Q: The target is a bacterial carbon monoxide dehydrogenase, with this sequence: MKIEGSYTFQAPREKVWTALLDPQIIAQCVPGCEGLKEVGPDQYEATMKIGIASVQGAYKGKIRIKDKRAPEHYVLSGEGTGGPGFMQGDVAIDLTEENGKTILKYSAEPKIGGLIAGLGQRMLGGVAKMMVEQFFKKVESLV

The starting minibinder is: SPSFELLKDAQKQFYKLMSLDDQLEKIKKKKGEKAVKKAVKKLMKEYSKVMRKYGLSDEEIKKFKKNVRKLYKSVLKKQ

Predicted starting complex, target first:
Amino acid sequence: MKIEGSYTFQAPREKVWTALLDPQIIAQCVPGCEGLKEVGPDQYEATMKIGIASVQGAYKGKIRIKDKRAPEHYVLSGEGTGGPGFMQGDVAIDLTEENGKTILKYSAEPKIGGLIAGLGQRMLGGVAKMMVEQFFKKVESLV
Amino acid sequence: SPSFELLKDAQKQFYKLMSLDDQLEKIKKKKGEKAVKKAVKKLMKEYSKVMRKYGLSDEEIKKFKKNVRKLYKSVLKKQ
Repeated sequence: MKIEGSYTFQAPREKVWTALLDPQIIAQCVPGCEGLKEVGPDQYEATMKIGIASVQGAYKGKIRIKDKRAPEHYVLSGEGTGGPGFMQGDVAIDLTEENGKTILKYSAEPKIGGLIAGLGQRMLGGVAKMMVEQFFKKVESLV
Repeated sequence: SPSFELLKDAQKQFYKLMSLDDQLEKIKKKKGEKAVKKAVKKLMKEYSKVMRKYGLSDEEIKKFKKNVRKLYKSVLKKQ
């Protein structure tokens, strides 16, 4: 499946760039994330705890930031894994500035396998787009 | 296009699915095997509703349910 869209931040591009690449801000914007552990240059691991109030389940994620051209472009390479499945892919992110605002354009073609793939590409595509937009909205609140 | 509430329901089911084996193992340890079976039955109802609203066929939903049952039986076999 292919995912693409845009988000407009009410902030200058350099502020948006700094926030998007800050692992402490990233961790605050990922649901259930308890922080990013740096495991190499621009490489992070995280555990997400999601579930029912009295019992939580966990899954793991890894990200790498690559192809940086500050303050206008980078690629976020990511994967999420749990027992019943996986999701992995690269998200290309491009920033432009207009009238003191930042326009972010993103595109990805993630690979999804295991039990999760059974949810179907339409459902998974909608969820992924919602999660990306929720992430950018939270980042904006911290800029 | 799907409603905001349908997308939120789908997001919730996605997160539950990503951590389902871990959640079921924790339920087994805290509350036992009967609680695992009850949790799976409830989750399968929730998944079916959302999947059907997204246009998955009865056959696709049946296949998904069969695979969820395989997962929870694996959880029940662990010591």

A: All structures and changes in binding here come from computational predictions of the interface, not from measurements.

Q: The first trial is Y54->G, in the binder's second helix, where the tyrosine lies against target R122 and M123. What happens?

A: The variant is predicted to bind worse. Glycine keeps no steady contact, and binder A10 also loses target M123. The ring probably covers the methionine and the arginine's nonpolar stem, which glycine cannot do.

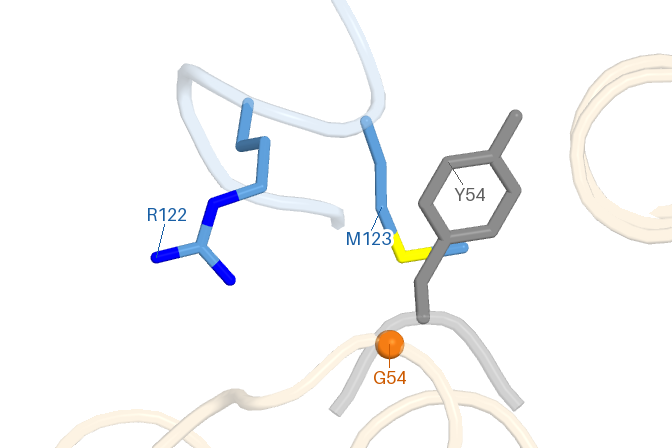
Y54->G beside target R122 and M123, with the old side chain gray, the new residue orange and the target's residues blue. Only one of the repeated predictions is pictured each time, with dashes for its possible hydrogen bonds; the discussion ignores those that don't recur across predictions.

Q: What about M18->T + Y54->T? M18, in the first helix, packs against target Y59, T81 and I116.

A: The pair is computed to be strongly unfavorable, with no reliable placement on the target. Threonine is short and fits helices poorly, so either mutation could be responsible.

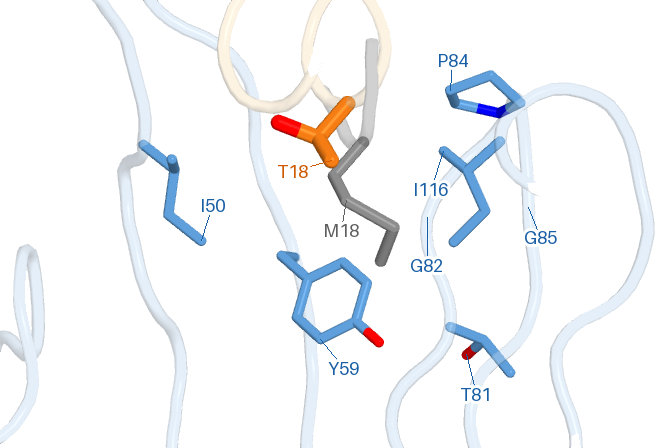
M18->T near target I50, Y59, T81 and I116.

Q: In K30->M + N67->M, the lysine only grazes target S54, while the asparagine, in the third helix, rests on target L115. How does that fare?

A: It is predicted to bind much worse. No dependable arrangement emerges, and the modest original contacts do not explain so large a loss.

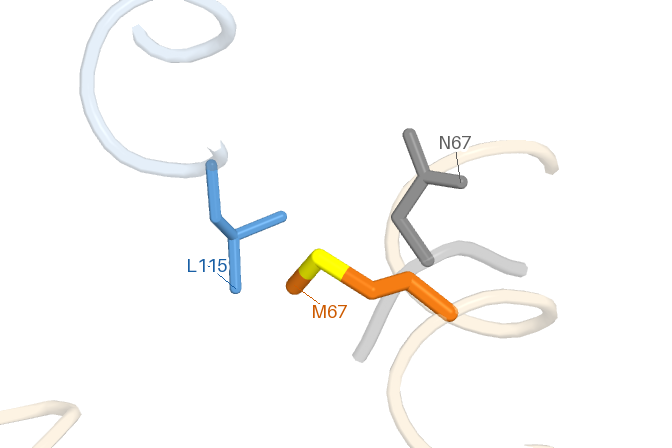
N67->M beside target L115, with the variant laid onto the earlier design's pose.

Q: Next is L7->W + K26->L. The leucine touches target G126 and M130, and the lysine hydrogen-bonds to the backbone of target Q56.

A: This is computed to be unfavorable, and the binder's position becomes uncertain. Tryptophan may crowd the target helix, and leucine's side chain cannot donate a hydrogen bond, but the two effects are not separated.

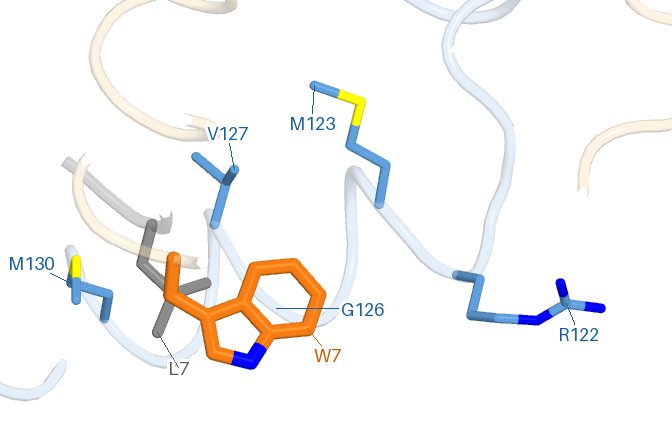
L7->W near target M123, G126, V127 and M130.

Q: And A10->L + I27->Y? These first-helix residues contact target M123 and V55, respectively.

A: The variant is predicted to bind far worse, without a trustworthy pose. Both side chains grow, so one or both may exceed the available space.

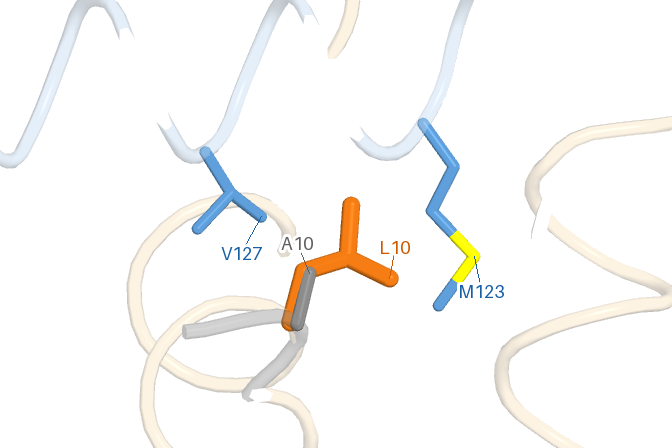
A10->L beside target M123 and V127.

Q: K8->A + Y54->L changes a lysine lying on target M130 and the tyrosine over target R122 and M123. What is the result?

A: It is computed to be very unfavorable, and the complex cannot be placed with confidence. Leucine may be a poor substitute for the broad ring, though K8->A could contribute.

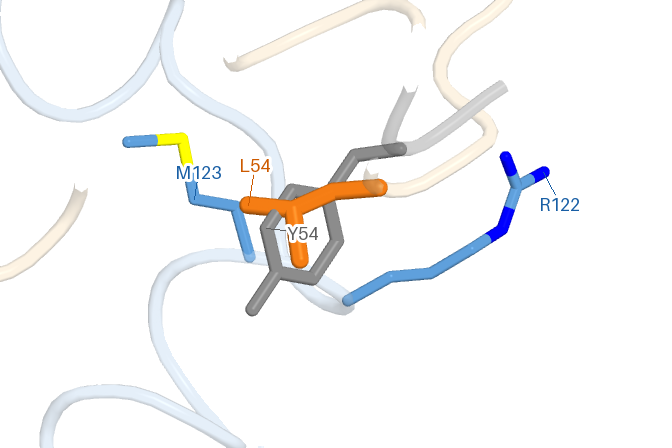
Y54->L next to target R122 and M123.

Q: How about D22->E + Q23->S? D22 touches target G57 and hydrogen-bonds to the backbone of target A58. Q23 just brushes target I50 and V55 through G57.

A: Predicted binding is about the same, so the starting sequence remains the working design. E22 keeps the bond to A58, while S23 meets target I52 and bonds to the G57 backbone. This target strand seems to accept alternative polar partners without rewarding them.

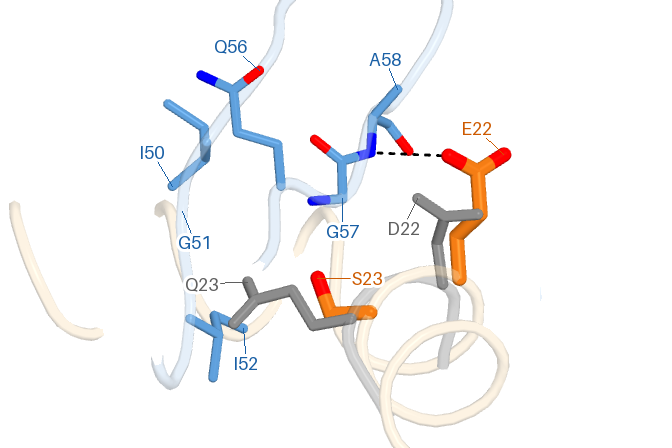
D22->E + Q23->S near target I52, Q56, G57 and A58.

Q: What does K8->S do alone, replacing the lysine on target M130?

A: It is computed to be roughly neutral and is not kept. Serine still touches M130, although binder F4 and L7 lose that contact. Lysine's length and charge appear dispensable here.

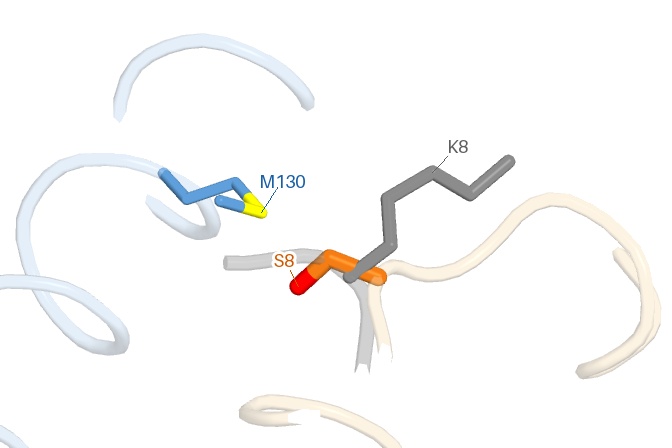
K8->S beside target M130.

Q: Then comes S19->G, where the first helix meets target G57 and A58.

A: The mutation is computed to be favorable and enters the working design. G19 only skims target I50, G57 and A58, while binder F14 gains contact with target L119. Removing the side chain may let the helix settle more comfortably against the strand.

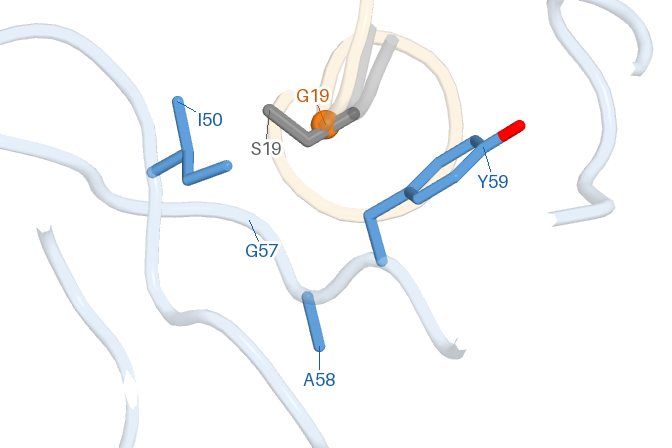
S19->G facing target I50, G57, A58 and Y59.

Q: What if that glycine, with its faint contacts to target I50, G57 and A58, changes through G19->R?

A: The variant is predicted to bind much worse than the working design. Arginine reaches I50, but binder K16 loses target I52. Since glycine outperforms both serine and arginine, space is probably tight here.

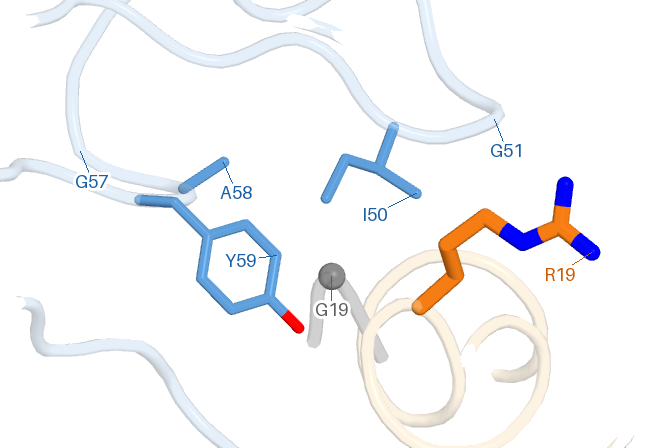
G19->R near target I50, G51, G57 and A58.

Q: Consider L7->F + Y54->S. L7 sits on target G126 and M130. Y54 covers target R122 and M123, and its backbone now hydrogen-bonds to R122.

A: Together they are computed to be highly unfavorable, leaving the pose unresolved. Every replacement of Y54 has accompanied a loss, suggesting that its ring matters, though only glycine is tested alone. F7 may also be too bulky.

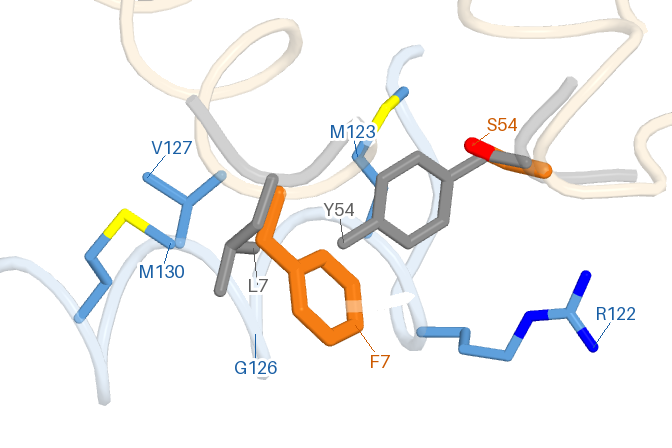
L7->F + Y54->S near target R122, M123, G126 and M130.

Q: What about Q11->M? This first-helix glutamine packs against target V127, M130 and M131 and hydrogen-bonds to target Q134.

A: It is predicted to bind far worse. Methionine touches all four residues but lacks the hydrogen bond. In this design, extra nonpolar surface apparently does not make up for losing that polar link.

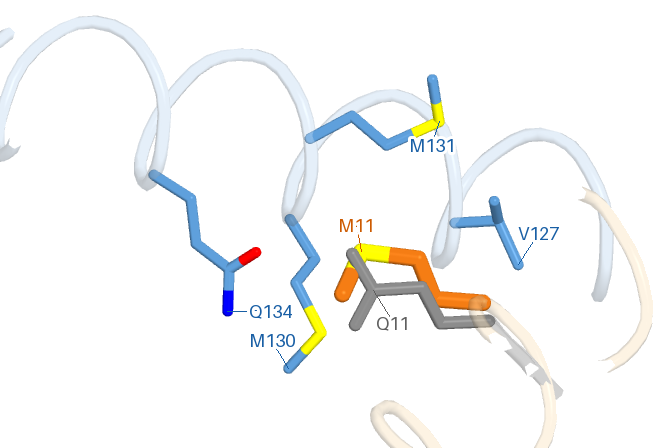
Q11->M among target V127, M130, M131 and Q134.

Q: In A10->K + F64->Y, the alanine contacts target M123, and the third-helix phenylalanine lies on target L115, G118 and L119. How does it turn out?

A: The combination is computed to be strongly unfavorable and yields no credible pose. Both mutations bring polar groups to nonpolar surfaces, where burying either could be costly.

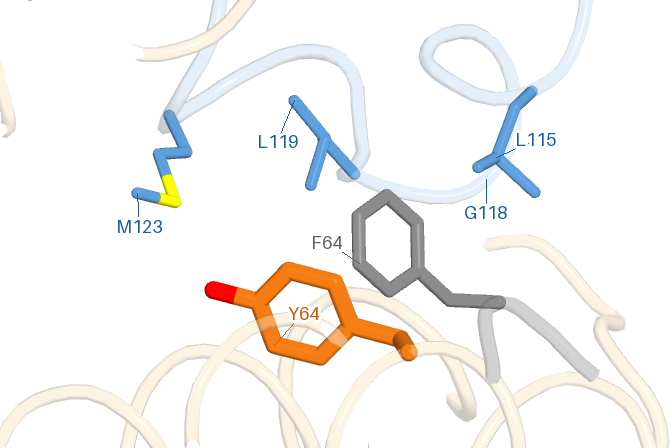
F64->Y near target L115, G118, L119 and M123.

Q: Next, D22->P + L71->F. D22 touches target G57 and bonds to the A58 backbone, while L71, in the third helix, contacts target G83 and L115.

A: This variant is predicted to bind better and becomes the working design. P22 gives up the hydrogen bond but lies along target V55, Q56 and G57. F71 adds target P84 to the leucine's contacts. Broader packing may explain the gain, though neither mutation can be credited alone.

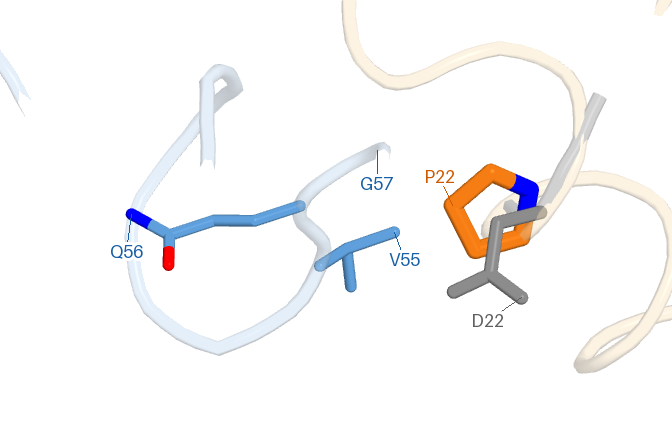
D22->P beside target V55, Q56 and G57, with the old binder laid onto the new pose.

Q: What follows from Y15->S + V50->A? Binder Y15 now rests on target I50, G51 and I52, and binder V50, in the second helix, on target M123.

A: The pair is computed to be very unfavorable. Serine scarcely reaches target I50, alanine has no lasting contact, and binder P22 loses target V55. Shrinking both side chains likely leaves two nonpolar patches poorly covered.

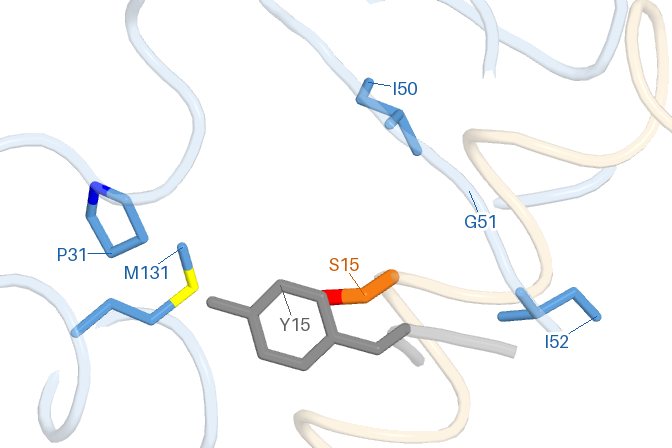
Y15->S near target I50, G51 and I52.

Q: And Y15->K + I27->V? The tyrosine has those same partners, while I27 no longer holds a steady target contact.

A: Again, the variant is predicted to bind much worse. K15 retains only target G51, and V27 stays out of contact, although binder G55 gains a backbone hydrogen bond to target R122. Losing the ring against the two isoleucines is the likelier cause, but it is not isolated.

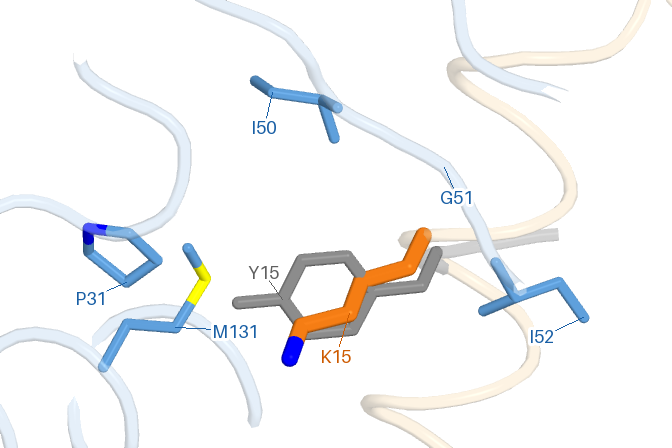
Y15->K near target I50, G51 and I52.

Q: How does Q11->K + F14->M do? Q11 now touches target M130 and bonds to Q134. F14 nestles among target I116, L124, V127 and M131.

A: It is computed to be unfavorable. K11 preserves the hydrogen bond and adds V127 and M131, while M14 trades I116 and L124 for target L119. Methionine may fill this hollow less well than a ring, though the lysine's charge could also matter.

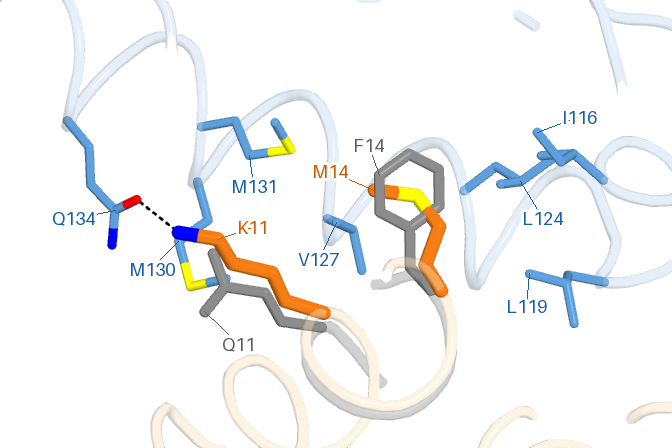
Q11->K + F14->M near target I116, L124, V127, M131 and Q134.

Q: What about Q11->M + L56->N + N67->G + K77->A? Q11 contacts target M130 and Q134, and binder loop residue L56 grazes target G118, L119 and G120. In the third helix, N67 brushes target L115 and K77 has no steady partner.

A: This set is predicted to bind better and is carried forward. M11 packs against target V127, M130 and M131 without the Q134 bond. N56 and G67 touch the target only lightly, A77 has no steady contact, and binder G55 gains a backbone hydrogen bond to target R122.

Q11->M is strongly unfavorable alone in an earlier design, so its effect may depend on the surrounding sequence, or the other mutations may outweigh it. The contacts do not settle which.

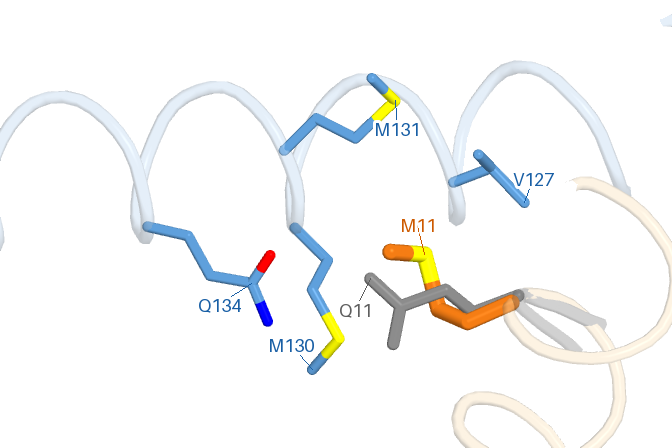
Q11->M beside target V127, M130, M131 and Q134.

Q: Which design is best overall?

A: That one, which carries Q11->M + S19->G + D22->P + L56->N + N67->G + L71->F + K77->A. It has a confidently modelled interface and is predicted to bind far better than the start.

Its sequence is: SPSFELLKDAMKQFYKLMGLDPQLEKIKKKKGEKAVKKAVKKLMKEYSKVMRKYGNSDEEIKKFKKGVRKFYKSVLAKQ

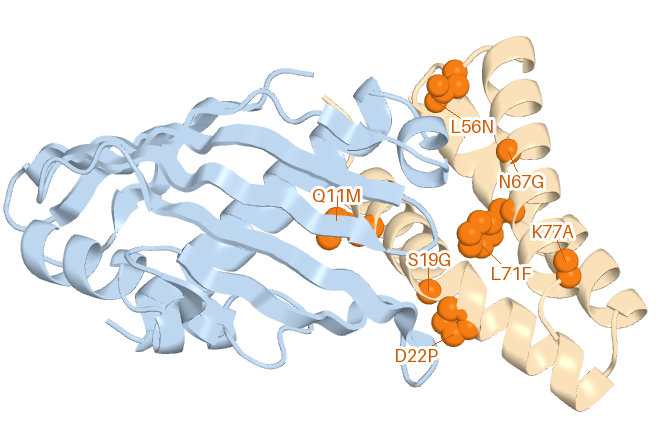
The final complex, with the target pale blue, the binder pale orange and the side chains that differ from the start shown as orange spheres.

Q: What does this target want from a binder?

A: The predictions favor nonpolar coverage of the target helices spanning L115 to M131, supplied by binder L7, A10, F14, L17, V50, M51, F64 and V68. They support an aromatic Y54 over target R122 and M123 and, less directly, Y15 and M18 near target I50. Beside the target strand, glycine is preferred at binder position 19, and P22 is favorable together with F71, which reaches target P84. Position 11 depends on context: glutamine bonds to target Q134, and methionine succeeds only alongside other mutations.

The predictions argue against stripping away the Y54 ring or putting a long side chain at 19. Paired mutations also caution against losing the rings at 14 and 15, adding bulk at 7 or 10, and bringing polar groups to 10 or 64.